The target is a Uma2 family endonuclease from Chloroflexota: MEVIMAVPELTIAKTKTASRWYPPPQGEWTYEDYLHLPDDGLRYEVIGGNLYMSPAPRPKHQKILLKLIAVLYDFVYGQELGEIYHAPIDVILPEQAAPVQPDLLYIPHANLEIVGETNIEGTPDLIVEVLSPGNATHDQITKFQAYAQSGVKEYWIVDGEAGVIDVFVLRGRAYAPLGRFTADEIVASEVLPALQVKVSDICAA

The starting binder is a nanobody, numbered sequentially like the target: QLQLVESGGGLVQAGGSMRLSCAASRNIDYYFVGWHRQAPGKQRELVAKILLRFTKYADSVKGRFTISRDNTKNTVYLQMNSLKVEDTAVYYCAATDISTLEEYWGQGTQVTVSS

A model of the two together, with the target as the first chain:
């Protein structure tokens, strides 16, 4: 895709020493290759061996994410259900991605063994992604399919511009829509069924 | 049974533009909908795909083609700019239900790019 093709042309200190790392072709990226990427303020993900790049998030994205973190923090820790994390964080989904960097994720107590010292190695139960307007460098269809194939039980797509939260739940190895929620509707969740999230509280300015 | 009808193909000179349409017989909100093409003697290949507002493009068309949708008309479009002779193919609309993975295909529309 657009992001994939842009990264192979990334020039990282060419032709210096015999031990110098070079970017692999798309399709062949590993987590070890990812760790060689520059600290340039961009977010990188490796999905299906392909490198994806996106710019730093905008303030509106950050504001929506902060509201989601606050609501989930209160609920998850208040009910002692597990842990939440937010980007930047490396999540390694075996055979699917190494890494993805979800905006927000939830891991129940029963699954906390996937949380390592430097990254998360395994599948979170809930992933929440907040869309960045005008960002065409991300392959969201590939990510959608990778999350389903990895076993992520519930996936939220939050569109602040449209004021919409789409919730998908895993059935077998594919997602089914649980719902599209707008305005004063309460977001339904299978992973966190008692959670009360009104879309307008998250998406309204 | 979801039905897909393509339209908009034809003859165009290299460097020109063309827009294909794929009209669906019912709501396609939760379908992967895309365009594939098959040149004579070649395998069918993905050109572009859309789910919700998310898009994916083949490398060969990136920057030249744009996929879009109009949910009020249950229609997906492929805007093709800067056309090349190698874009000559039969273009097929396809839709895959995200949850059942059932595939539905249109009959195809010919696009011919002349030099």
């Amino acid at each position: 895709m657009e992001v994939i093709m842009a990264v192979p042309e990334l020039t990282i200190a060419k032709t210096k020493t015999a031990s110098r790392w070079y970017p692999p072709p798309q399709g062949e990226w590993t987590y070890e290759d990812y760790l060689h990427l520059p600290d340039d303020g961009l977010r990188y993900e490796v999905i299906g061996g392909n490198l994806y790049m996106s710019p730093a998030p905008r303030p509106k994205h950050q504001k929506i994410l902060l509201k989601l973190i606050a609501v989930l923090y209160d609920f998850v820790y208040g009910q002692e259900l597990g842990e939440i994390y937010h980007a930047p964080i490396d999540v390694i989904l075996p055979e699917q991605a190494a890494p993805v960097q979800p905006d927000l994720l939830y891991i129940p107590h029963a699954n906390l063994e996937i949380v390592g010292e430097t990254n998360i190695e395994g599948t979170p139960d809930l992933i929440v992604e907040v869309l960045s307007p005008g960002n065409a460098t991300h392959d969201q269809i590939t990510k959608f399919q990778a999350y389903a194939q990895s076993g992520v039980k519930e996936y939220w797509i939050v569109d602040g511009e449209a004021g919409v939260i789409d919730v998908f739940v895993l059935r077998g190895r594919a997602y089914a829509p649980l719902g599209r929620f707008t305005a004063d509707e309460i977001v339904a969740s299978e992973v966190l069924p008692a959670l009360q999230v009104k879309v307008s509280d998250i998406c309204a300015a | 049974q979801l039905q897909l009808v393509e339209s908009g193909g034809g003859l165009v000179q290299a460097g020109g533009s063309m827009r294909l349409s794929c009209a669906a017989s019912r709501n396609i909100d939760y379908y992967f909908v895309g365009w594939h093409r098959q040149a004579p003697g070649k395998q069918r290949e993905l050109v572009a795909k859309i789910l919700l507002r998310f898009t994916k493009y083949a490398d060969s068309v990136k920057g030249r083609f744009t996929i879009s949708r109009d949910n009020t008309k249950n229609t997906v479009y492929l805007q093709m700019n800067s056309l090349k002779v190698e874009d000559t193919a039969v273009y097929y609309c396809a839709a895959t239900d995200i949850s059942t993975l059932e595939e539905y295909w249109g009959q195809g529309t010919q696009v011919t790019v002349s030099s």

All structures and binding effects described here are computed predictions, not laboratory measurements.

Q: Binder Leu101, in CDR3, rests against target Ala174. What does Leu101Trp do?

A: The design ranks far lower than the start, which remains the working design. The nanobody can no longer be placed reliably, so no contacts explain the result, though the indole may simply be too large.

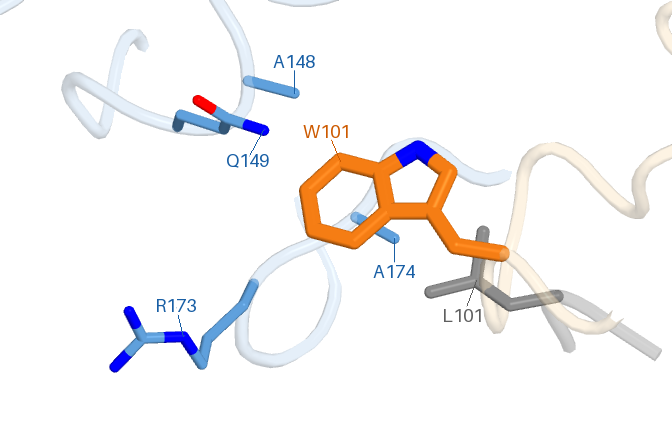
Leu101Trp near target Ala148, Gln149, Arg173 and Ala174, with the old side chain gray, the new one orange and target residues blue. Dashes in these pictures mark polar contacts in a single prediction; the text goes by what most predictions agree on, which may be fewer bonds.

Q: In CDR1, binder Asp29 only just reaches target Arg180. How does Asp29Glu fare?

A: It comes out ahead in the prediction and becomes the working design. Glu29 forms a salt bridge with Arg180, probably because one extra methylene brings the same negative charge within range.

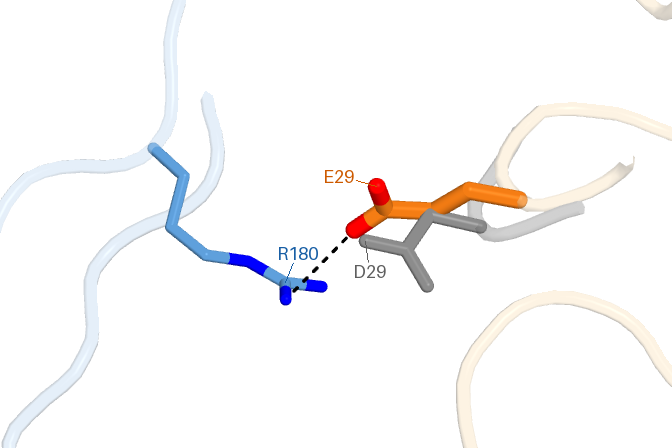
Asp29Glu beside target Arg180.

Q: Binder Arg53, in CDR2, forms salt bridges with target Asp159 and Asp166, but also lies near the target's positive Arg180. What follows from Arg53Leu?

A: The predicted effect is negative, so arginine stays. Leu53 makes a nonpolar contact with target Leu131, but neither that nor relief from charge repulsion seems to repay the lost salt bridges.

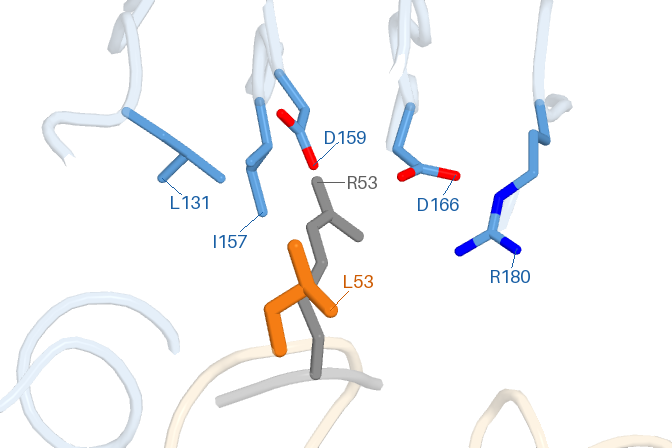
Arg53Leu among target Leu131, Asp159, Asp166 and Arg180.

Q: What about Leu101Val, which shortens the binder side chain lying against target Ala174?

A: This design ranks lower and is set aside. Val101 merely grazes Ala174. Taken with the tryptophan result, this suggests that leucine offers enough reach without excess bulk.

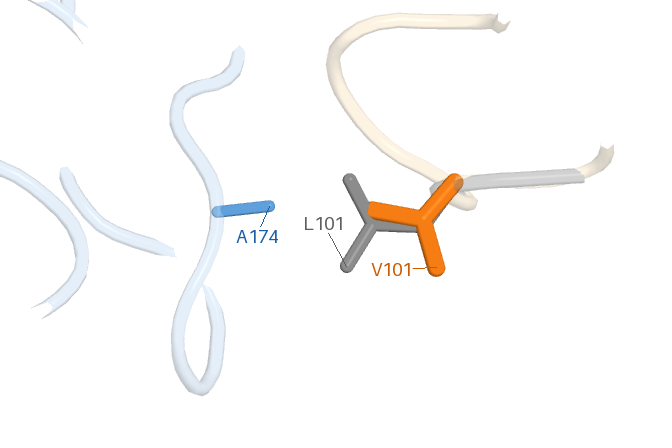
Leu101Val beside target Ala174.

Q: The ring of binder Tyr30, in CDR1, sits against target Phe168 and Pro177. What happens with Tyr30Asp?

A: The mutation is strongly disfavored by the calculation and is dropped. No dependable binding arrangement emerges. A small, charged group is presumably a poor substitute for a ring covering nonpolar surface.

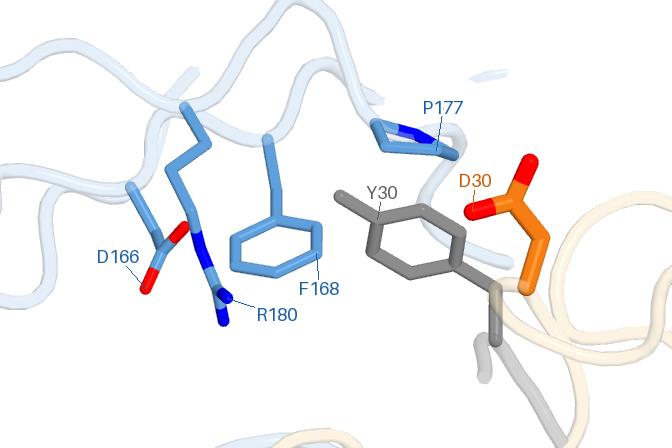
Tyr30Asp with target Asp166, Phe168, Pro177 and Arg180.

Q: Binder Lys49, in CDR2, leans on Ile141 in a target helix. How does Lys49Trp compare?

A: It comes out far behind in the prediction, and lysine is kept. The nanobody's position becomes uncertain. Perhaps a rigid indole cannot fit where a slender, flexible chain does.

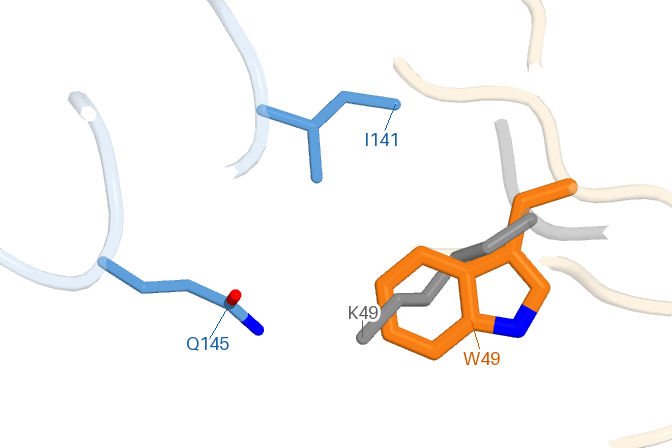
Lys49Trp near target Ile141 and Gln145.

Q: Glu29 of the working design pairs with target Arg180. What is the effect of Glu29Gln?

A: It is expected to hurt considerably, so glutamate remains. Gln29 scarcely contacts Arg180, and the nanobody shifts, with binder Arg53 no longer close to that arginine. Since glutamine is about as long as glutamate, charge appears to matter here as well as reach.

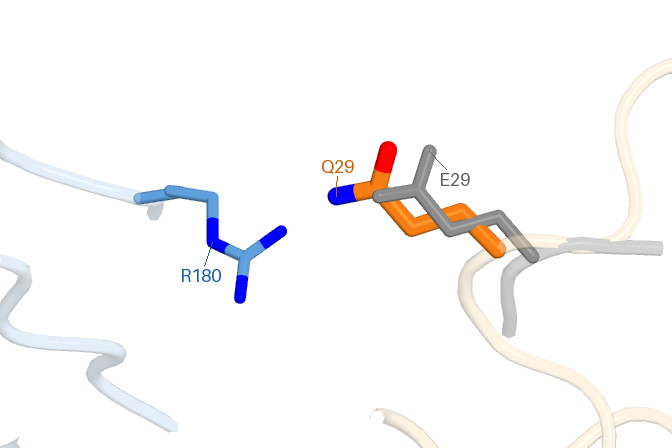
Glu29Gln beside target Arg180.

Q: In CDR3, binder Ser99 hydrogen-bonds to the backbone of target Tyr175 and touches target Ala176. Where does Ser99Asp rank?

A: It ranks much lower and is not kept. Asp99 still touches Ala176, but the hydrogen bond is gone. A carboxylate cannot donate a hydrogen bond as a hydroxyl can, and shielding its charge from water may add a cost.

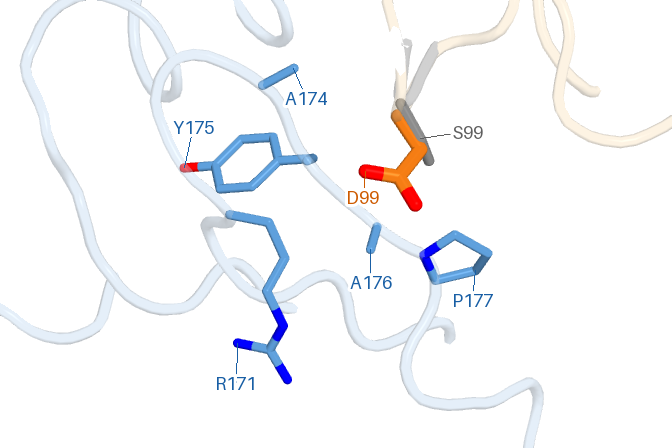
Ser99Asp with target Arg171, Tyr175 and Ala176.

Q: Binder Phe54, in CDR2, nestles among target Leu131, Gln140, Ile141 and Ile157. What comes of Phe54Met?

A: The calculation disfavors it, leaving phenylalanine in place. Met54 loses Leu131 while keeping the other contacts, and binder Leu52 now touches target Asp166. A broad ring probably fills this largely nonpolar site better than a flexible chain.

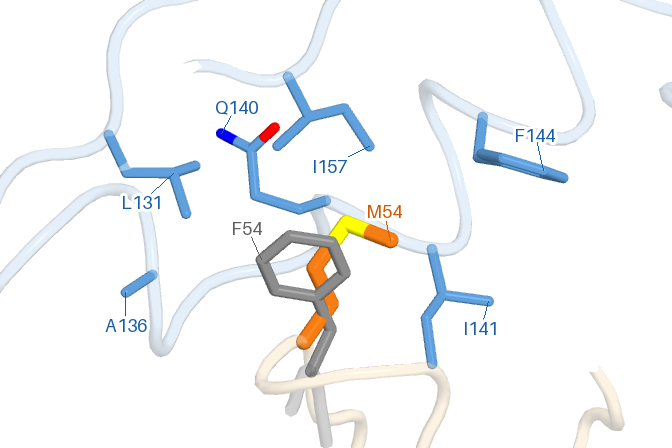
Phe54Met among target Leu131, Gln140, Ile141 and Ile157.

Q: Binder Ile98, in CDR3, contacts target Phe168. What does swapping it for its isomer, Ile98Leu, do?

A: The predicted effect is strongly negative, and isoleucine stays. The modelled complex is too uncertain to show why. With size and hydrophobicity nearly unchanged, the position of the side chain's branch may be what counts.

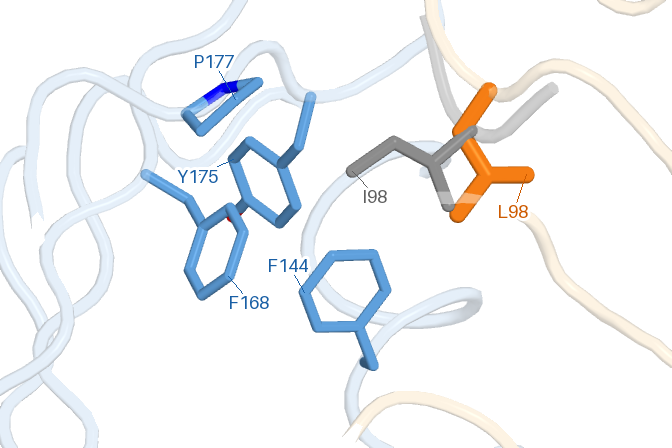
Ile98Leu overlaid on the working design's pose, with target Phe144, Phe168, Tyr175 and Pro177.

Q: Tyr30Val puts a small nonpolar residue where the binder's tyrosine meets target Phe168 and Pro177. How does it fare?

A: It falls far behind in the prediction, so tyrosine is retained. As with aspartate, the nanobody has no convincing placement. Charge alone cannot explain both results, and loss of the large ring is the likelier common cause.

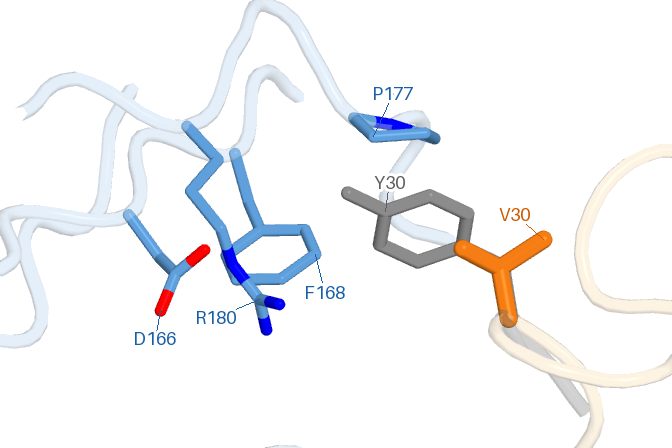
Tyr30Val overlaid on the working design's pose, with target Asp166, Phe168, Pro177 and Arg180.

Q: And Lys49Phe, at the binder lysine that lies against target Ile141?

A: This design ranks lower, and the working design is unchanged. Phe49 only brushes Ile141, and binder Lys56 loses its hydrogen bond to target Thr142. Both aromatic replacements seem to fit less well than lysine, despite the nonpolar neighbor.

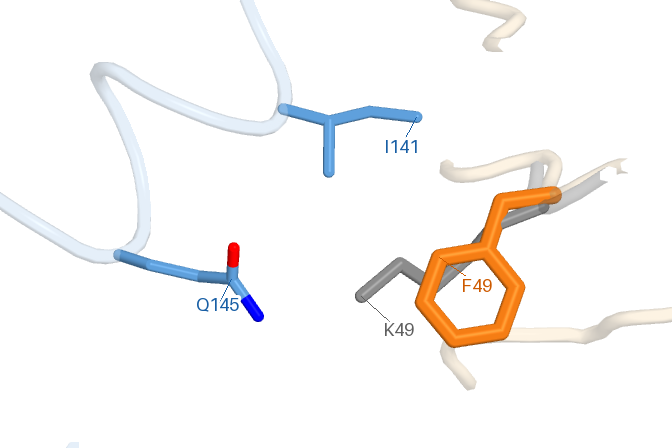
Lys49Phe near target Ile141 and Gln145.

Q: Binder Lys56, in CDR2, lies against target Asp139, forms a salt bridge with it and hydrogen-bonds to target Thr142. What does the charge reversal Lys56Glu bring?

A: The predicted effect is positive, and Glu56 joins Glu29 in the working design. The salt bridge disappears, but Glu56 settles against target His138 and Ile141 and hydrogen-bonds to both the backbone and side chain of Thr142. This fit against the helix plausibly outweighs the lost charge pair.

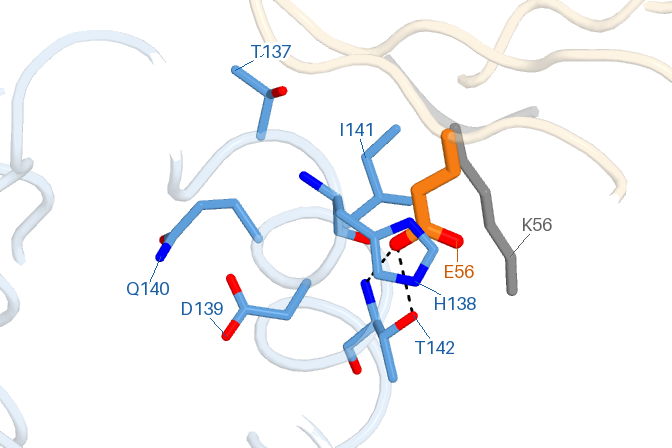
Lys56Glu with target His138, Asp139, Ile141 and Thr142.

Q: Binder Arg53 still pairs with target Asp159 and Asp166, close to target Arg180. What about a small polar replacement, Arg53Ser?

A: It is expected to hurt and is not carried forward. Ser53 has only a glancing contact with target Thr137. Like leucine, it gives up the salt bridges, which points to the value of a long, positive side chain here.

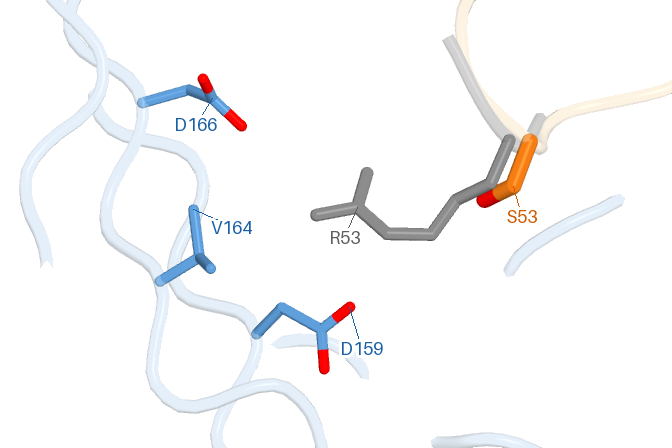
Arg53Ser with target Asp159, Val164 and Asp166.

Q: Binder Ser99 retains its hydrogen bond to the backbone of target Tyr175. How does Ser99Leu compare?

A: The design comes out behind in the prediction, so serine stays. Leu99 reaches target Arg171 and Ala176, but these contacts apparently do not make up for the hydrogen bond, which aspartate also loses.

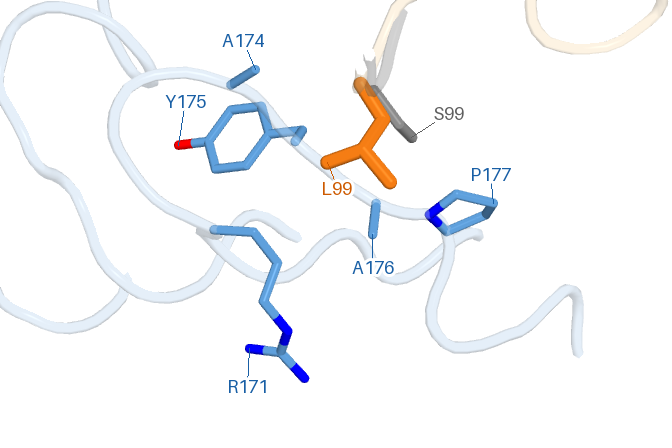
Ser99Leu with target Arg171, Tyr175 and Ala176.

Q: In CDR2, binder Leu51 presses against target Ile141 and Phe144. What does Leu51Phe do?

A: It ranks about level with the working design, which keeps leucine. Phe51 preserves those contacts and adds target Phe168. There seems to be room for a ring, but the added contact brings no clear predicted gain.

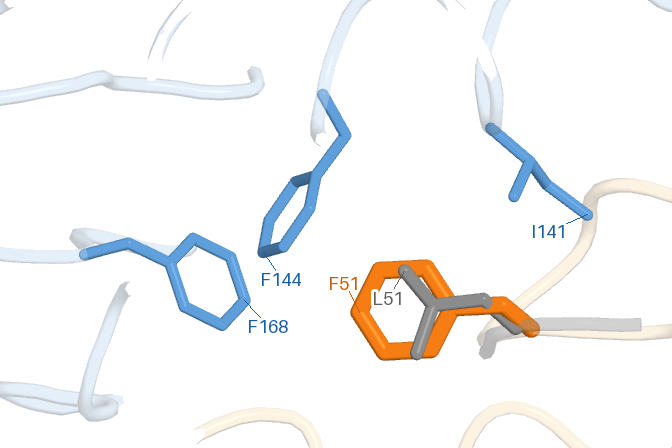
Leu51Phe among target Ile141, Phe144 and Phe168.

The best design of the series carries Asp29Glu/Lys56Glu, ranks far higher than the start and has a confidently predicted interface: QLQLVESGGGLVQAGGSMRLSCAASRNIEYYFVGWHRQAPGKQRELVAKILLRFTEYADSVKGRFTISRDNTKNTVYLQMNSLKVEDTAVYYCAATDISTLEEYWGQGTQVTVSS

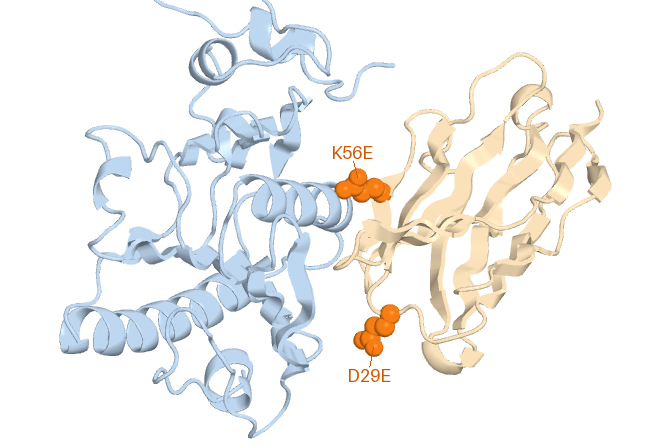
The whole final complex, with the target pale blue, the binder pale orange and the Asp29Glu/Lys56Glu side chains as orange spheres.

For this target, the predictions favor a binder that covers its nonpolar surface with closely fitting side chains. That means aromatic rings at binder position 30, against target Phe168 and Pro177, and at 54, among target Leu131, Ile141 and Ile157. It also means isoleucine at 98, against target Phe144 and Phe168, and leucine at 101, against target Ala174. Binder position 51 accepts leucine or phenylalanine, while 49 prefers lysine to the aromatics tried. Binder Phe32 and Leu52 also line the interface, but no mutation tests them.

Among the binder's polar contacts, the calculation favors Glu29 for target Arg180, Arg53 for target Asp159 and Asp166, Glu56 for target Thr142, and Ser99 for the backbone of target Tyr175. It argues against neutralizing binder positions 29 or 53, removing the rings at 30 or 54, giving up the hydroxyl at 99, or putting bulky aromatics at 49 or 101. Even swaps that look conservative, such as leucine at 98 or valine at 101, are expected to hurt.